# Editing a nanobody against a DUF35 domain-containing protein

The target is a DUF35 domain-containing protein from Pseudomonadota.

Target sequence: MSNDQAPKDYRESLIHLEYQYTAGSATTTFLNQVKEGRLVGQACPKCQAVYVPPRGSCPRDGIATTIEVPLTDKGCIESFTVVHIPIPGNPIVPPYVCAMVRLDKANISFLHLIQGVEIDNIRIGMRIQAVWKPKEEWTHSLENIKWFAPIDEPDIDVSTLRFQAS

Starting nanobody, numbered sequentially: QVQLQESGGGLVQPGGSLRLSCAASGSTSSIDVMGWYRQVPGKERELVATIASSGKAGFADSARGRFTISRGNAKNTVYLQMNNLKPEDTAVYYCWSLEAYGLAEDTWGQGTQVTVSS

Structure prediction before any mutation:
Amino acid sequence: MSNDQAPKDYRESLIHLEYQYTAGSATTTFLNQVKEGRLVGQACPKCQAVYVPPRGSCPRDGIATTIEVPLTDKGCIESFTVVHIPIPGNPIVPPYVCAMVRLDKANISFLHLIQGVEIDNIRIGMRIQAVWKPKEEWTHSLENIKWFAPIDEPDIDVSTLRFQAS
Amino acid sequence: QVQLQESGGGLVQPGGSLRLSCAASGSTSSIDVMGWYRQVPGKERELVATIASSGKAGFADSARGRFTISRGNAKNTVYLQMNNLKPEDTAVYYCWSLEAYGLAEDTWGQGTQVTVSS
Repeated sequence: MSNDQAPKDYRESLIHLEYQYTAGSATTTFLNQVKEGRLVGQACPKCQAVYVPPRGSCPRDGIATTIEVPLTDKGCIESFTVVHIPIPGNPIVPPYVCAMVRLDKANISFLHLIQGVEIDNIRIGMRIQAVWKPKEEWTHSLENIKWFAPIDEPDIDVSTLRFQAS
Repeated sequence: QVQLQESGGGLVQPGGSLRLSCAASGSTSSIDVMGWYRQVPGKERELVATIASSGKAGFADSARGRFTISRGNAKNTVYLQMNNLKPEDTAVYYCWSLEAYGLAEDTWGQGTQVTVSS
């Protein structure tokens, strides 16, 4: 409902709507699982790359990602940045850390907050796990995870992760 | 702690069938998903099939139509029925479980060898 604007070109509208529907369906499926406290990636049946959040297709092979892969909520920091400027709507007061989080078994990363560690001690490859909101607050959003926090596991070498072109 | 024990692997001719079993023990009440992965030497483990506590099953494309997965006794045992086996199904098969409720932990079995050859 919120995006009801009709495209100006009917032919382009049909193509655009078809692509948006495909991506929206994969996103909806993923977020339905996040509401239940689950992180479910989608894998390409050809190359077996696991996408989380999924997009509905494999960009490497150009085919649908048809295999649901339930994942843990552990991973590592692949990269990070320190945020110094307030972002409207975000209750976290700068400075704080956003990271590209690579979940275990996943072949792509997504952005999320890091807490529970001094900024000067954050490291690429640091092992982390999700800290979830209380279950009664869960919605169809990755904000069900408050942030990722360090766990007592050795750092990993991120250059060994799949998709990392050497 | 959850512990997983596989059984049922072995040698079979192409076109044959095998049934793998996996029994979970320990703190099993939190298990949400059970399933099977397989690994060919030199490759990463790949998903074969999963089954949720609801009974919903999922399959890799290579398994769909040939394999079935079922869950016995509440949620403590999972079975993989493998039919019409092919040489490319040769691998070590690992049982796998995933706990529910926002702090998802997984557990792996030790693996059972399946060899499909004439």

All structures, and every gain, loss or tie in binding, are computed rather than measured.

## Trial 1: T to I at position 50

Problem: The binder's T50, in CDR2, rests against target P70. What's the likely effect of I here?

Solution: Likely a loss in binding. I50 meets target I67 and V69 instead, and binder L47 loses V69. The larger side chain may crowd this patch. The starting design remains the parent, the best so far.

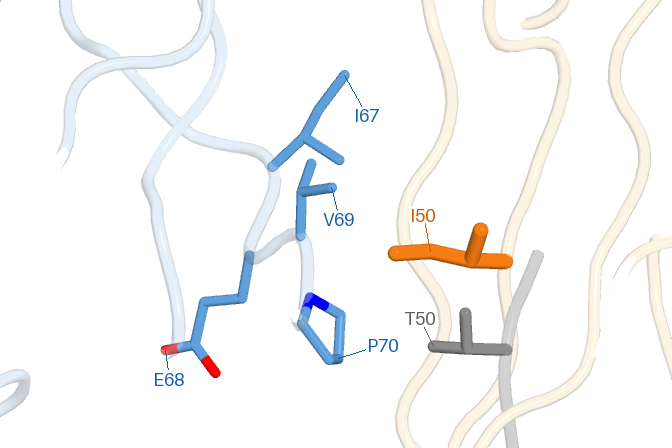
T to I at position 50 near target I67, V69 and P70, with the old side chain gray, the new orange and target residues blue. The close-ups each come from a single predicted structure, whose polar contacts are dashed; the text goes by what most predictions agree on, which may be fewer bonds.

## Trial 2: Y to H at position 101, G to P at position 102

Problem: In CDR3, Y101 grazes target K135 and W138, and G102 grazes target D73 and W132. Does this version improve on the parent?

Solution: Yes, predicted binding improves, making this the new parent. H101 has no steady contact, and P102 keeps the same light ones. Proline may stiffen the loop, but neither edit is tested alone.

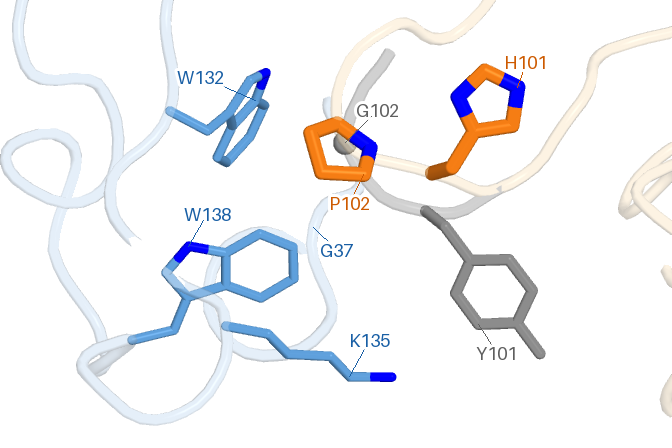
H101 and P102 near target W132, K135 and W138.

## Trial 3: D to H at position 32, L to Y at position 98

Problem: D32, in CDR1, forms a salt bridge with target R38, while L98, in CDR3, lies against target P70, L71 and T72. Would these edits hurt the binder's grip?

Solution: Yes, predicted binding weakens sharply. H32 touches R38 without a salt bridge, Y98 loses T72, and the binder shifts. Lost charge and added bulk may both contribute.

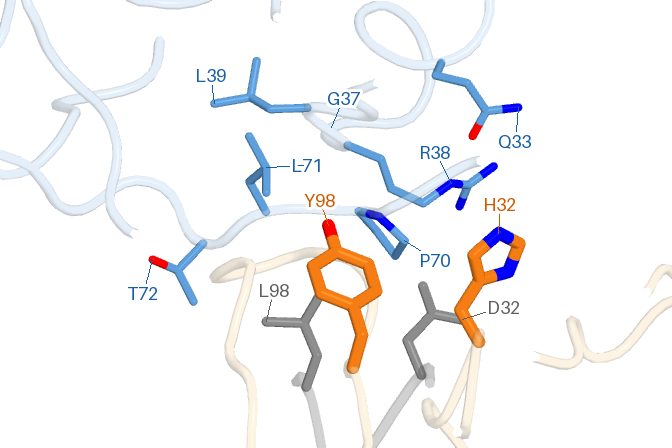
H32 and Y98 near target R38, P70, L71 and T72.

## Trial 4: D to S at position 106

Problem: D106, in CDR3, touches target T72 and pairs with the positive charge of target K105. What's the likely effect of S?

Solution: Likely a large loss, with no reliable placement on the target. Short, neutral serine cannot form the salt bridge, which appears to be an anchor.

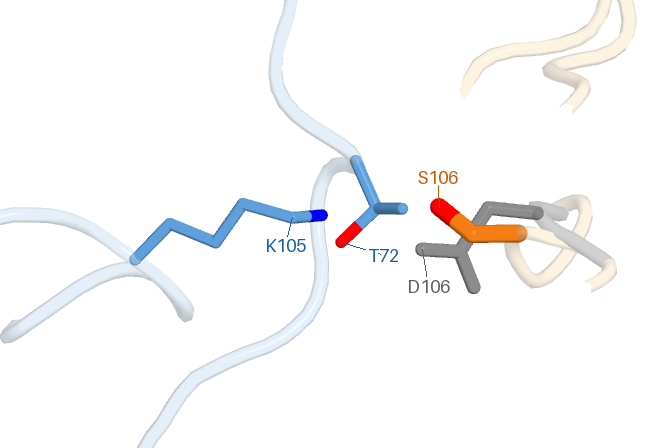
S106, overlaid on the parent's pose, near target T72 and K105.

## Trial 5: L to D at position 103, D to Q at position 106

Problem: L103 brushes target D73 and Q129, and D106 bridges to target K105. Does this pair bind better than the parent?

Solution: No, predicted binding falls steeply, and the binding position is uncertain. Q106 removes the negative charge, as serine did, though D103 might also repel target D73.

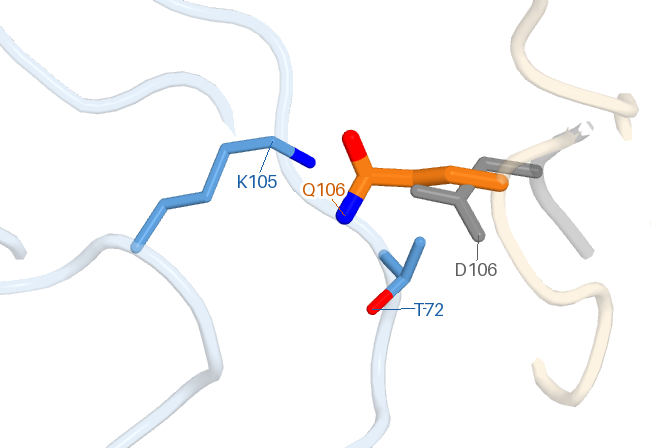
Q106, overlaid on the parent's pose, near target T72 and K105.

## Trial 6: D to S at position 32, E to T at position 105

Problem: The binder's D32 and E105 form salt bridges with target R38 and K74, respectively. Would these edits loosen its hold?

Solution: Yes, the predicted loss is large, and no dependable pose emerges. Removing both charges probably explains it, though their shares are unknown.

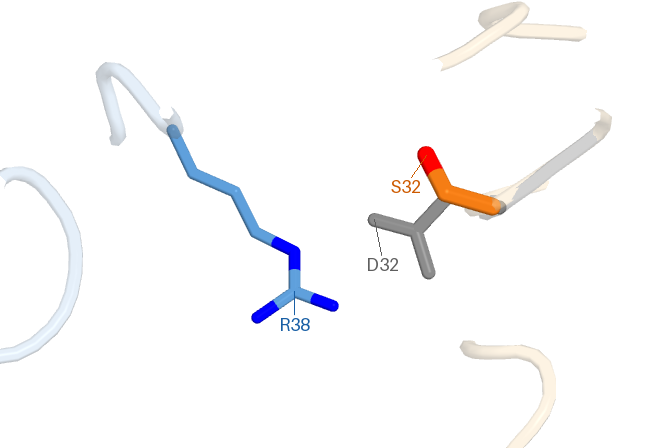
S32, overlaid on the parent's pose, near target R38.

## Trial 7: E to K at position 105

Problem: The parent's E105, in CDR3, pairs with target K74. What's the likely effect of reversing its charge?

Solution: Likely a loss. The new lysine finds no stable partner, presumably because like charges now face each other.

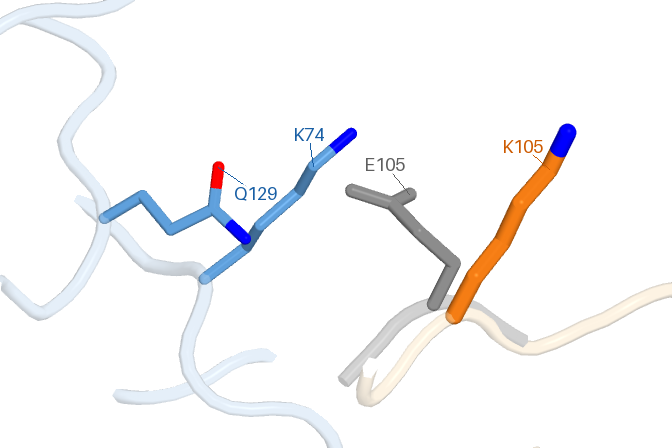
E to K at binder position 105, near target K74 and Q129.

## Trial 8: A to T at position 104, D to E at position 106

Problem: A104 lightly touches target T72 and D73, while D106 contacts target T72 and K105. Is this version a better binder?

Solution: Yes, predicted binding rises, and it becomes the parent. T104 sits more firmly against T72 and D73, and E106 keeps the salt bridge to K105. Fuller contact or the longer acid's reach could be responsible.

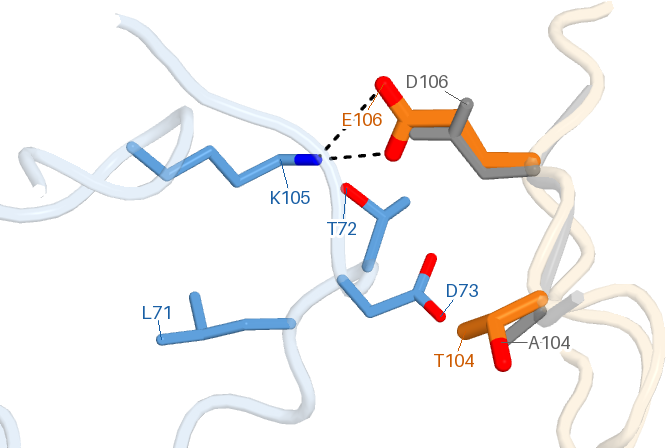
T104 and E106 near target T72, D73 and K105.

## Trial 9: L to R at position 103, T to A at position 104

Problem: L103 now has no steady contact, and T104 leans on target T72 and D73. Would these edits weaken the grip?

Solution: No, binding should hold steady, so the parent stays. Both new residues only skim the target, while binder H101 gains target R38 and P102 settles against target W132, perhaps compensating.

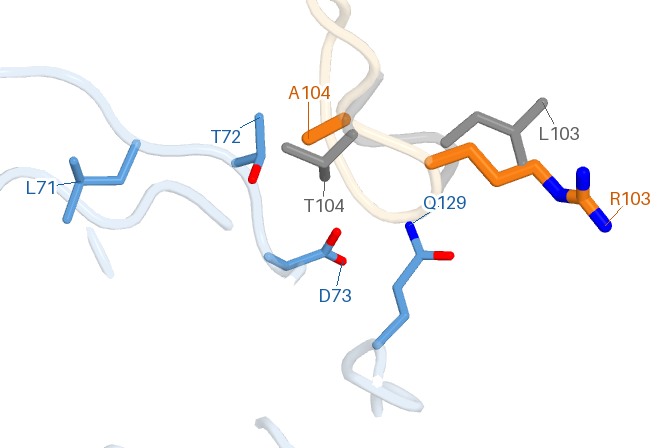
R103 and A104 near target T72, D73 and Q129.

## Trial 10: T to S at position 104

Problem: T104 rests on target T72 and D73. What's the likely effect of the smaller S?

Solution: Likely no real change. Serine keeps both contacts, suggesting that threonine's methyl group adds little.

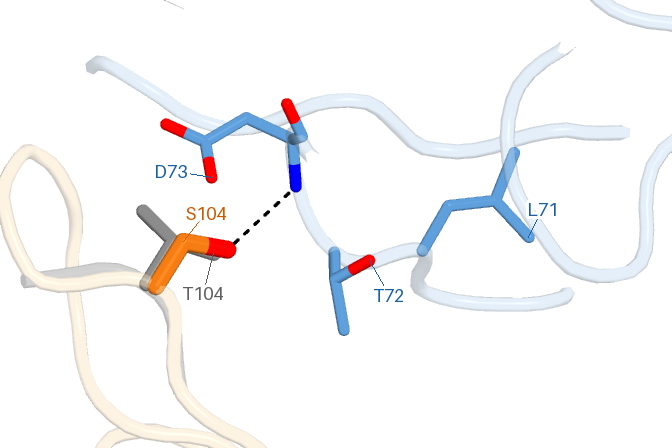
S104 near target L71, T72 and D73.

## Trial 11: S to T at position 54, T to A at position 104

Problem: S54, in CDR2, makes no lasting contact, while T104 meets target T72 and D73. Does this pair improve binding?

Solution: No, predicted binding is on a par. T54 also lacks steady contact, and A104 grazes target D73 and Q129. Small residues at 104 seem roughly interchangeable.

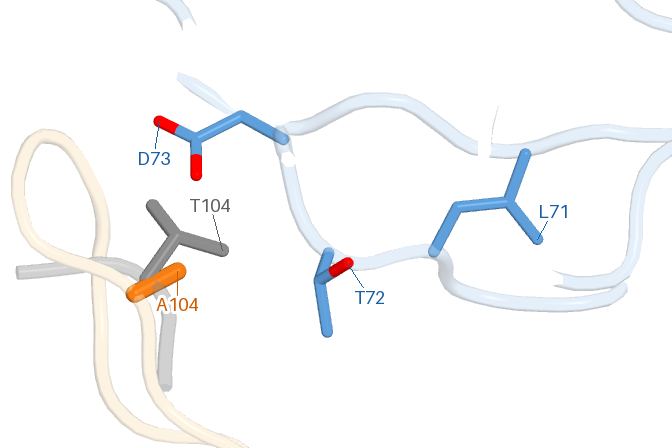
A104 near target L71, T72 and D73.

## Trial 12: T to R at position 104

Problem: The parent still has T104 against target T72 and D73. Would R hurt its grip?

Solution: No, it is predicted to improve it, giving a new parent. R104 forms a salt bridge with target D73, lies against W132 and hydrogen-bonds to the backbone of G37. Its long reach and flat, charged tip probably suit this combination of acid, aromatic ring and backbone.

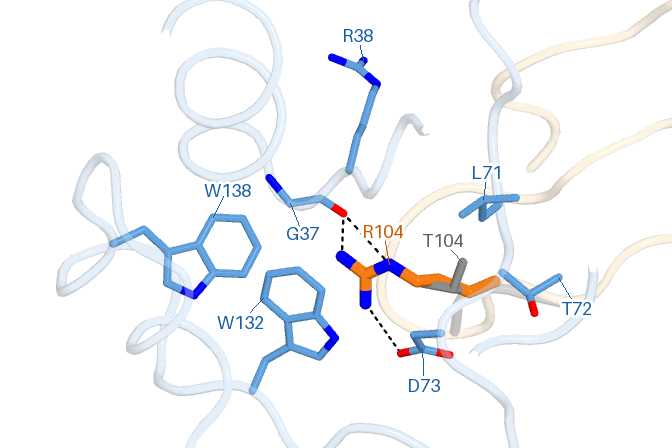
R104 near target G37, D73 and W132.

## Trial 13: L to Y at position 98

Problem: L98 nestles against target P70, L71 and T72. What's the likely effect of Y on its own?

Solution: Likely a loss. Y98 hydrogen-bonds to the backbone of target L71 but gives up T72, while binder L47 and T50 lose target V69 and P70. The bulky ring seems to disturb the surrounding fit.

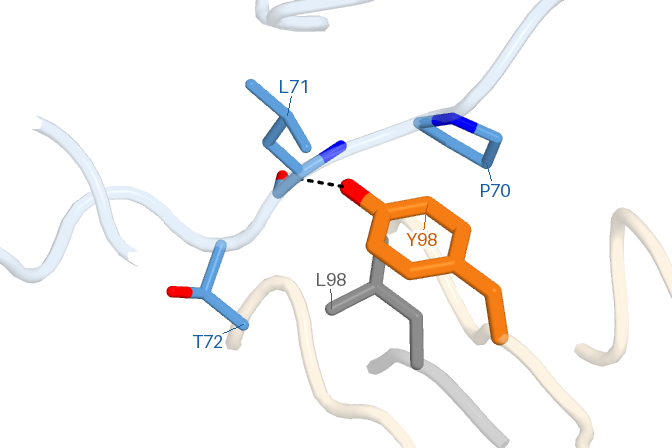
Y98 near target P70, L71 and T72.

## Trial 14: D to G at position 32, R to K at position 104

Problem: D32 bridges to target R38, and R104 engages target G37, D73 and W132. Does this variant outdo the parent?

Solution: No, predicted binding drops heavily. G32 has no steady contact, and K104 only brushes D73 despite its positive charge. Either lost salt bridge could contribute.

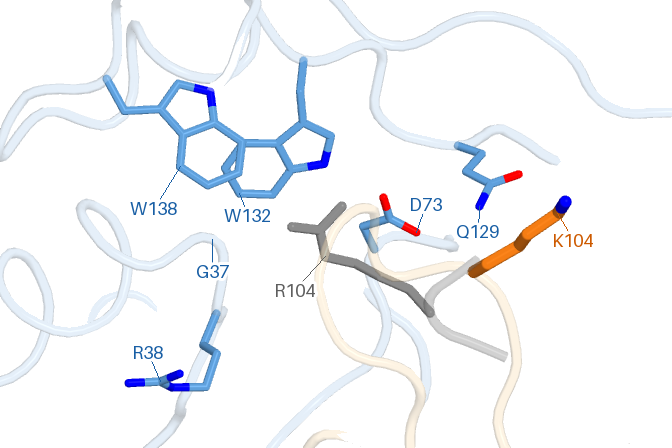
K104 near target G37, D73 and W132.

## Trial 15: D to E at position 32

Problem: D32 pairs with target R38. Would the longer E weaken the hold?

Solution: No, binding should stay level, and the parent is kept. E32 preserves the salt bridge, suggesting that charge matters more than length here.

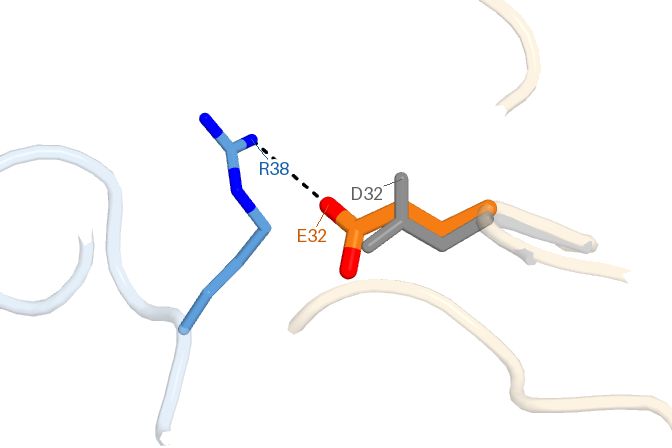
E32 near target R38.

## Trial 16: F to N at position 59

Problem: F59, in CDR2, makes glancing contact with target I67. What's the likely effect of the polar N?

Solution: Likely no real change. N59 has no steady contact, so the ring was probably contributing little.

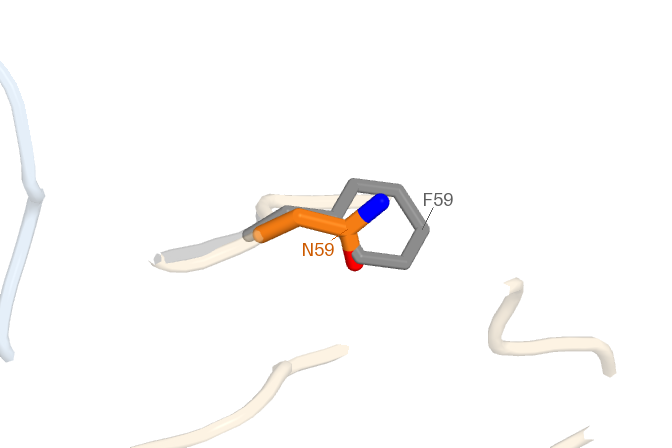
N59, with no target residue close enough to draw.

## Trial 17: W to L at position 96, R to I at position 104

Problem: W96, in CDR3, lies against target P70, and R104 engages target G37, D73 and W132. Does this version bind better?

Solution: No, predicted binding is far weaker. L96 loses P70, and binder Y37 and W108 lose target K105. I104 touches target T72, D73 and W132 but cannot make arginine's polar bonds. Both edits may carry a cost.

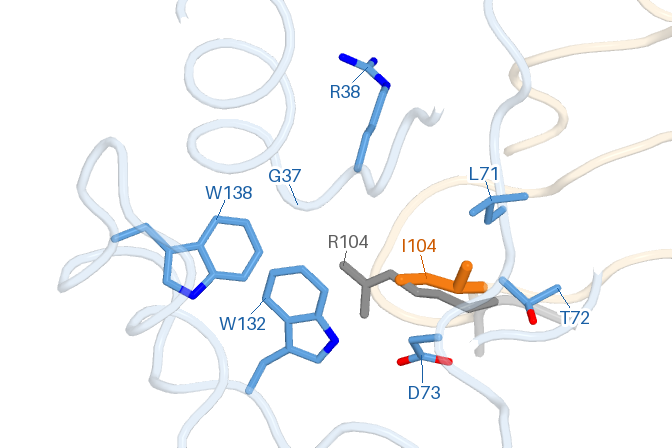
I104 near target T72, D73 and W132.

## Trial 18: F to I at position 59

Problem: F59 skims target I67. Would I, which is also hydrophobic, hurt the grip?

Solution: No, binding should be much the same. Like asparagine, I59 makes no steady contact, so this position seems peripheral.

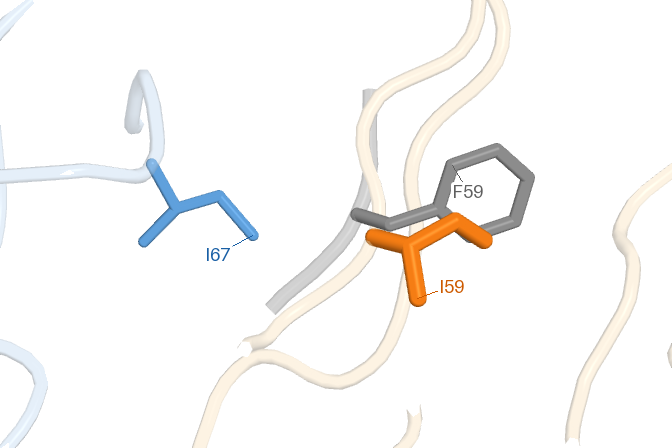
I59 near target I67.

## The final design

The best design comes from trial 12 and is predicted to bind far better than the start, with a confidently modelled interface. It carries Y to H at position 101, G to P at position 102, A to R at position 104 and D to E at position 106. In this complex, H101 rests against target W132 and W138.

Final sequence: QVQLQESGGGLVQPGGSLRLSCAASGSTSSIDVMGWYRQVPGKERELVATIASSGKAGFADSARGRFTISRGNAKNTVYLQMNNLKPEDTAVYYCWSLEAHPLREETWGQGTQVTVSS

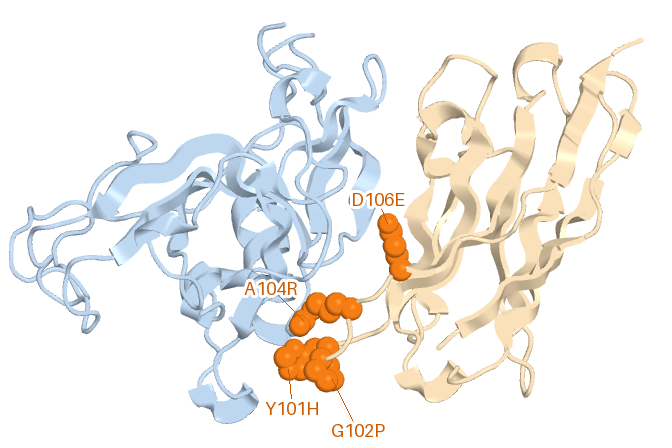
The final complex, with the target pale blue, the binder pale orange and side chains changed from the start as orange spheres.

## What this target wants from a binder

The predictions favor acids at binder positions 32, 105 and 106, facing target R38, K74 and K105. Either D or E serves at 32 and 106. At 104 they favor arginine, which reaches target G37, D73 and W132 together.

Around the target's strand at V69 and P70, and the adjoining loop at L71 and T72, they favor keeping the close fit of binder L47, T50, W96 and L98. Position 59 tolerates both polar and hydrophobic replacements.

They argue against neutralizing or reversing those acids, and against the bulkier I at 50 or Y at 98. Variants with K or I at 104 also fare poorly, though each carries a second edit.